# An antibody Fv against a Streptosporangiales amidase

A lysine projecting from a short helix marked this site on N-acetylmuramoyl-L-alanine amidase from Streptosporangiales. In the starting design, an antibody Fv, it faced an aspartate in CDR-H3.

Target sequence: MTINIVKRSAWNARPPRDPDAVVKVPWSKRIEFVVHHTEGPTTQTPREIQDFHMDERGWNDIGYNFLVRDDGTVYEGRGWDVRGAHATDHNVSGIGCSYIGMNSPTDAVKMAIRALYDEACAKAGRTLAKRAHLQVGNTDCPGTKLLAWVEAGMPVPAAAGADLPSDDDRLA

Starting design: VH: EVQLVQSGAEVKKPGSSVKVSCKASGYTSTLAGMHWVRQAPGQGLEWIGEIVPEYGLTNYNQKFKDRATLTVDKSTSTAYMELSSLRSEDTAVYYCARDEVFDNPDDESLIWGQGTLVTVSS VL: DIQMTQSPSSVSASVGDRVTITCKASQGIDNFLAWYQQKPGKSPKLLIYAGNNLASGVPSRFSDSGSGTDFTLTISSLQPEDFATYFCQQDESTEITFGGGTKVEIK

All structures and binding changes were predicted by computer, and none was measured in the lab. Binder residues are labelled VH or VL and numbered sequentially along each chain. Each variant was compared with the reference, the best design up to that point.

## The helix lysine and the loop before it

VH Asp99Gln/VL Phe32Met was predicted to destabilize the complex severely. In the reference, VH Asp99 formed a salt bridge with target Lys29, the helix lysine, while VL Phe32 lay against target Lys24, Val25 and Pro26. The variant could not be placed reliably on the target. Losing either the charge or the flat ring could have been responsible.

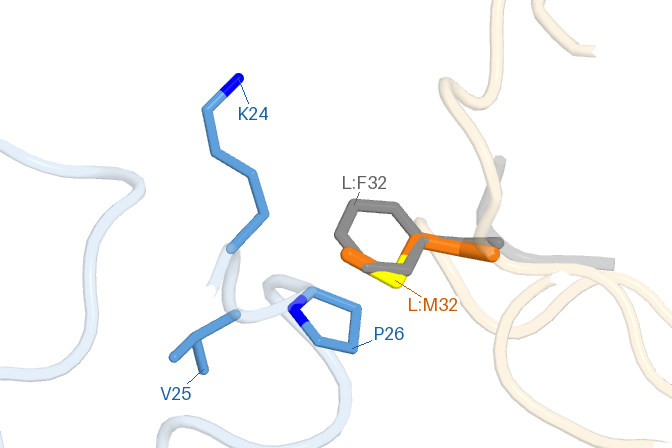
VL Phe32Met beside target Lys24, Val25 and Pro26, with the old side chain gray, the new one orange and target residues blue. Each close-up shows one of several predicted models, with close polar atoms joined by dashes; some don't hold up in repeat predictions, and the text doesn't count them.

Computed binding also fell sharply with VH Asp99Gly/VL Phe32Ser, and again no dependable binding geometry emerged. Glycine had no side chain to offer target Lys29, and serine was probably too small and polar to cover the loop.

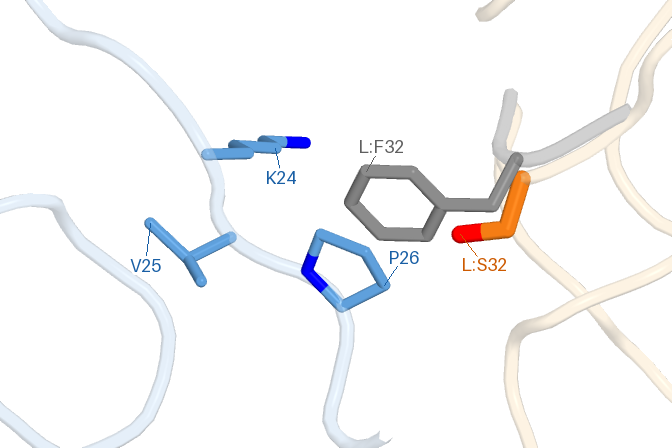
VL Phe32Ser, with the variant laid onto the reference pose, near target Lys24, Val25 and Pro26.

VH Asn59Gly/VL Phe32Leu was predicted to be very damaging, and its contacts were uncertain. VH Asn59 had only grazed target Gly125 and Arg126, so the lost aromatic ring seemed the likelier cause, although the pairing could not establish that.

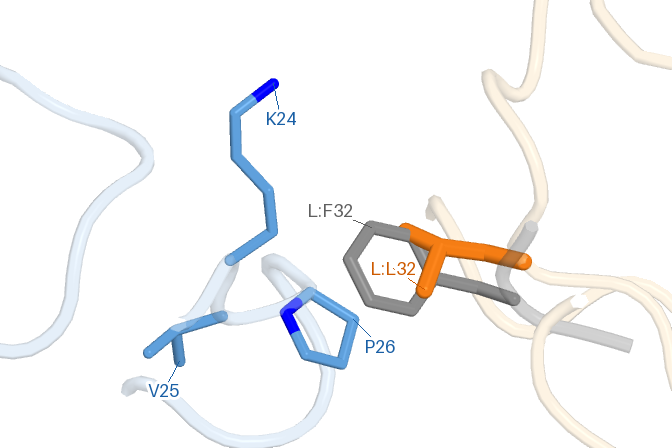
VL Phe32Leu with target Lys24, Val25 and Pro26.

## Around target Ser28, Ile31 and Arg126

VH Asn59Arg left computed binding about level. The longer side chain reached target Ser28 but brought a positive charge close to target Arg126. VL Asp91 gained a hydrogen bond to target Ser28, while VL Glu92 lost its backbone bonds to target Trp27 and Ser28. Such gains and losses may have cancelled.

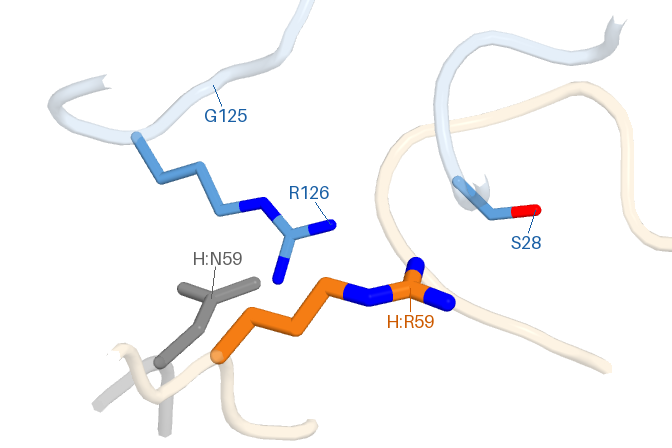
VH Asn59Arg among target Ser28, Gly125 and Arg126.

VH Val52Leu/VH Asp103Ala was computed to be unfavorable. VH Val52 had rested on target Ile31, and VH Asp103 on target Val92 and the like-charged Asp89. Any relief from that repulsion may have been outweighed by lost packing or by crowding from leucine, but the modelled arrangement was too uncertain to tell.

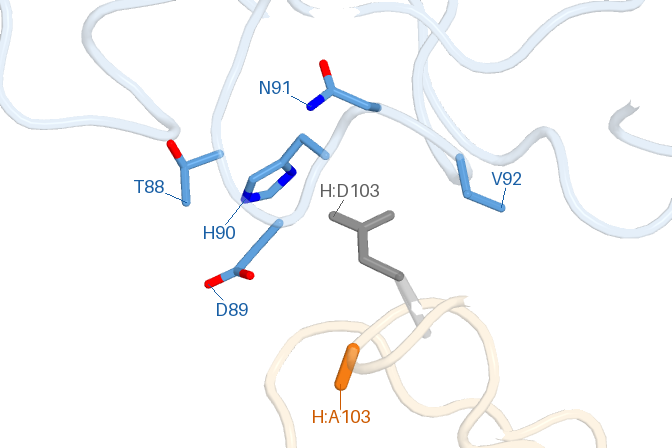
VH Asp103Ala, with the variant laid onto the reference pose, beside target Thr88 through Val92.

VL Ser93Tyr was predicted to be tolerated, with no clear gain. Serine had just brushed target Ser28, whereas tyrosine leaned against target Trp27. The added aromatic contact apparently contributed little, and the starting design remained the reference.

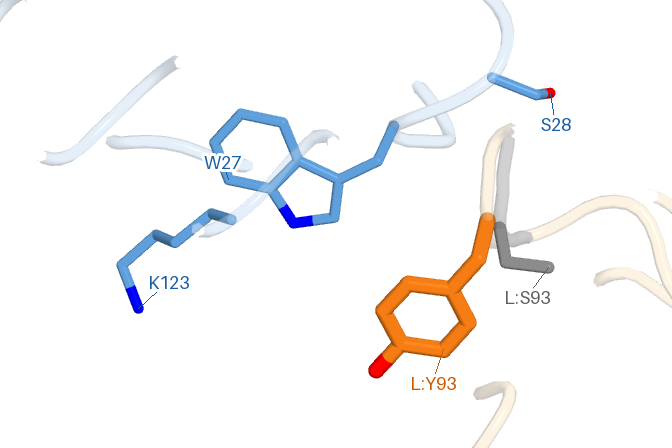
VL Ser93Tyr near target Trp27, Ser28 and Lys123.

## CDR-H3 and the VL loops

VH Val101Ile/VL Glu95Pro was predicted to stabilize the complex, and both mutations were carried forward. Valine had made no lasting target contact, but isoleucine, one carbon larger, reached target Ile31, Val92 and Ser93, a largely nonpolar patch. VH Asp103 gained a backbone hydrogen bond to target Arg83, while VH Phe102 lost its packing against target Ser93, as did VL Thr94 against target Arg126. Neither residue at VL position 95 engaged the target, though proline may have stiffened CDR-L3. Either mutation could have supplied the benefit.

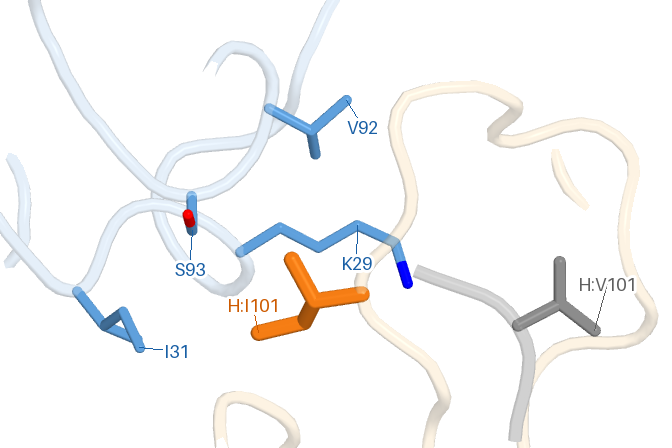
VH Val101Ile, with the old binder laid onto the new pose, among target Lys29, Ile31, Val92 and Ser93.

With VL Phe32Leu alone, computed binding went down steeply from this new reference, and no trustworthy pose remained. Leucine kept the position hydrophobic, so target Lys24, Val25 and Pro26 seemed to need something more specific. A broad aromatic face can lie against both a proline ring and the carbon chain of a lysine, which could explain why no replacement had stood in for it.

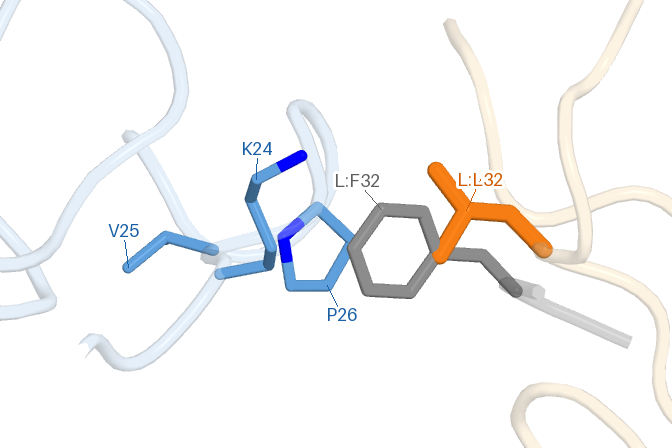
VL Phe32Leu next to target Lys24, Val25 and Pro26.

VL Phe32Ile/VL Ser93Phe was computed to be highly unfavorable, with no reliable placement of the binder. Because VL position 93, near target Ser28, had already accepted tyrosine, removing the ring from VL position 32 was the more plausible cause.

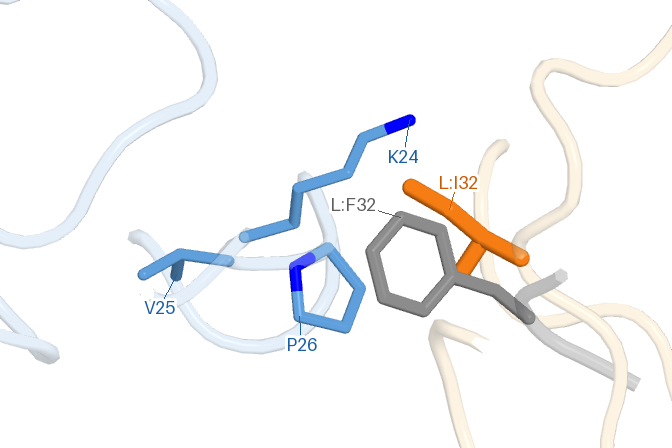
VL Phe32Ile facing target Lys24, Val25 and Pro26.

VL Asp91Asn made little difference to computed binding and was not kept. Both residues formed a backbone hydrogen bond with target Ser28, suggesting that the charge was dispensable. Elsewhere, VH Asp107 gained a backbone hydrogen bond to target Lys29, while VH Leu31 lost contact with target Ile31 and His90.

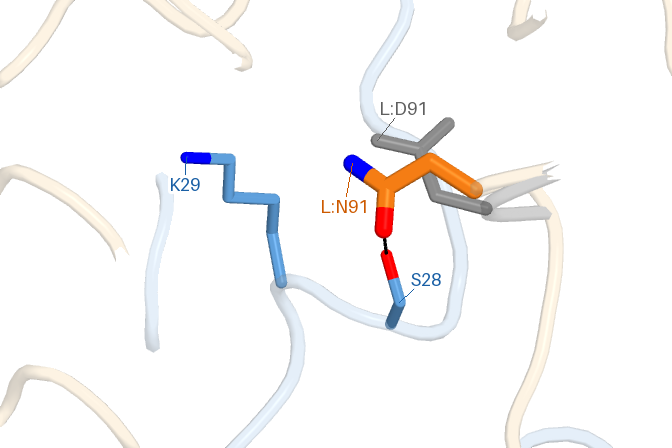
VL Asp91Asn beside target Ser28 and Lys29.

VH Ile101Gln was predicted to be roughly neutral, so isoleucine stayed. Glutamine exchanged the packing against target Ile31, Val92 and Ser93 for a backbone hydrogen bond to target Lys29, and VH Phe102 picked up contacts with target Lys29 and Ser93. Either these compensated, or isoleucine's packing had mattered less than it appeared to.

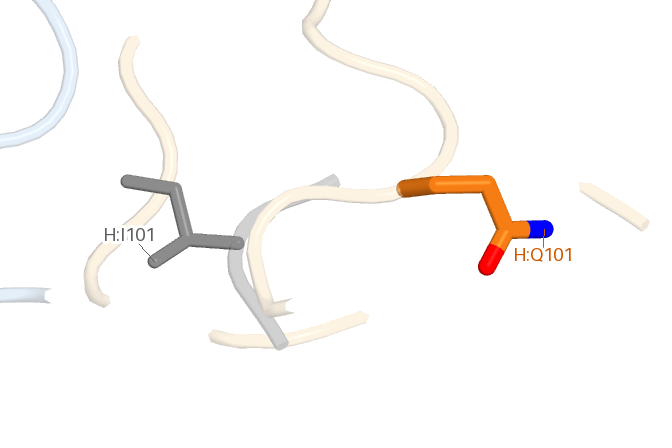
VH Ile101Gln, with the old binder laid onto the new pose and no target residue close enough to draw.

## Positions around the target helix

Computed binding rose markedly with VH Leu110Val/VL Ile96Leu, which became the reference. Neither original residue had held a steady target contact, and of the new ones only VL Leu96 even skimmed the target, at Ser28. The notable changes lay elsewhere: VH Glu108 formed a second salt bridge to target Lys29, and VH Ile101 settled against that lysine. One or both mutations may have repositioned CDR-H3 by altering packing within the Fv.

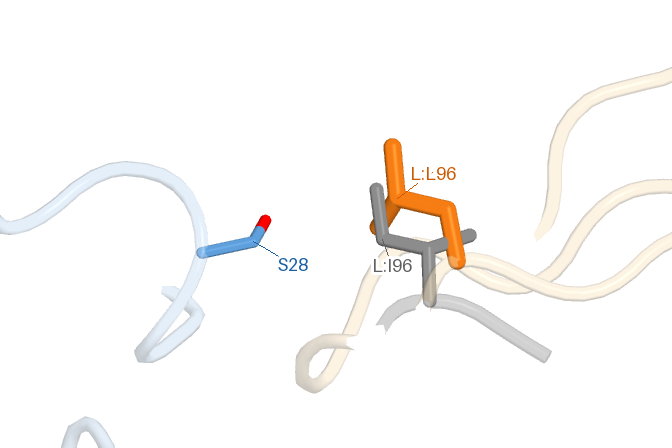
VL Ile96Leu near target Ser28.

VH Gly33Leu was predicted to be advantageous and joined the reference. Glycine had made no persistent contact, whereas leucine reached from CDR-H1 to target Ile31. Covering more of that hydrophobic side chain probably outweighed the loss of VH Ile101's contact with target Lys29.

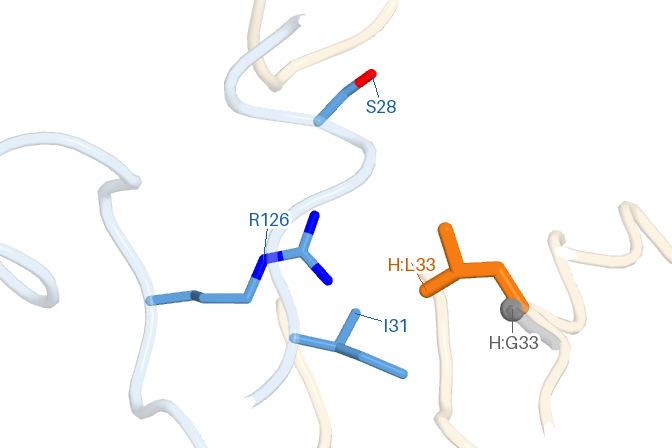
VH Gly33Leu with target Ser28, Ile31 and Arg126.

For VH Leu33Phe/VH Ile101Val, computed binding was essentially unchanged, and the reference stood. Phenylalanine kept the contact with target Ile31 and spread onto target Ser28, Lys29 and Arg126. Valine lost target Ile31 but retained target Val92 and Ser93. Growth at one position may have offset shrinkage at the other, though neither was tested alone.

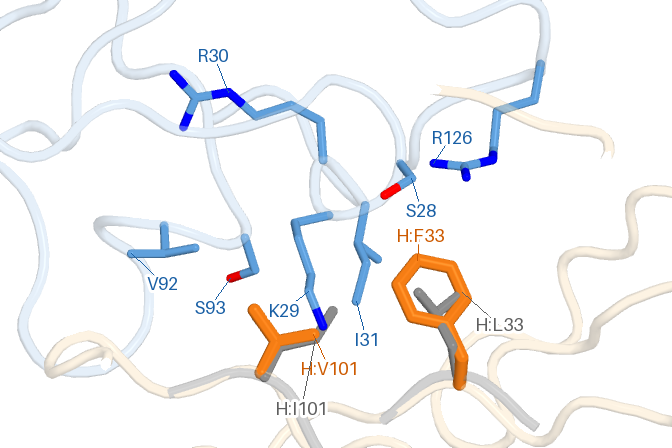
VH Leu33Phe/VH Ile101Val among target Ser28, Lys29, Ile31, Val92, Ser93 and Arg126.

## The interface as a whole

The best design carried VH Gly33Leu/VH Val101Ile/VH Leu110Val/VL Glu95Pro/VL Ile96Leu, and its predicted binding was far better than that of the starting design.

Final design: VH: EVQLVQSGAEVKKPGSSVKVSCKASGYTSTLALMHWVRQAPGQGLEWIGEIVPEYGLTNYNQKFKDRATLTVDKSTSTAYMELSSLRSEDTAVYYCARDEIFDNPDDESVIWGQGTLVTVSS VL: DIQMTQSPSSVSASVGDRVTITCKASQGIDNFLAWYQQKPGKSPKLLIYAGNNLASGVPSRFSDSGSGTDFTLTISSLQPEDFATYFCQQDESTPLTFGGGTKVEIK

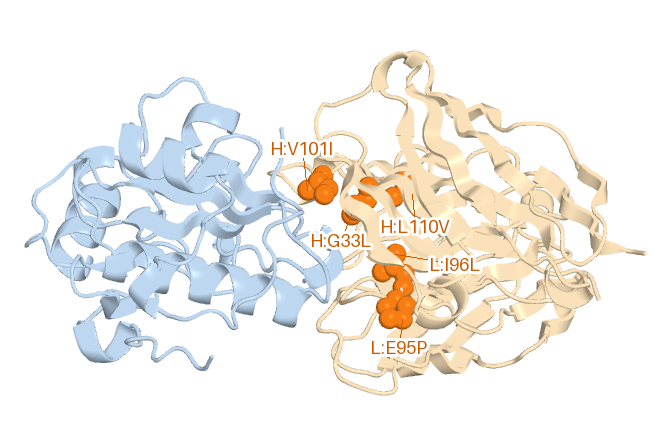
The final complex, with the target pale blue, the binder pale orange and side chains that differ from the start as orange spheres.

The predictions most clearly favored phenylalanine at VL position 32, against target Lys24, Val25 and Pro26. They also favored a design with acidic side chains facing the target's basic ones: VH Asp99 and Glu108 at Lys29, and VH Glu50 at Arg126, although no variant isolated these salt bridges. Target Ile31 suited hydrophobic cover from VH Leu33, Val52 and Ile101, with the clearest evidence at VH position 33 and room for glutamine at VH position 101. VL positions 91 and 92 held the target helix through backbone hydrogen bonds, and VH Val110 with VL Leu96 appeared to support the interface indirectly.

The predictions argued against aliphatic or small polar residues at VL position 32 and, less certainly, against removing the charge of VH Asp99 or combining VH Val52Leu with VH Asp103Ala. Extra bulk at VH position 59 or VL position 93 added contacts without improving computed binding.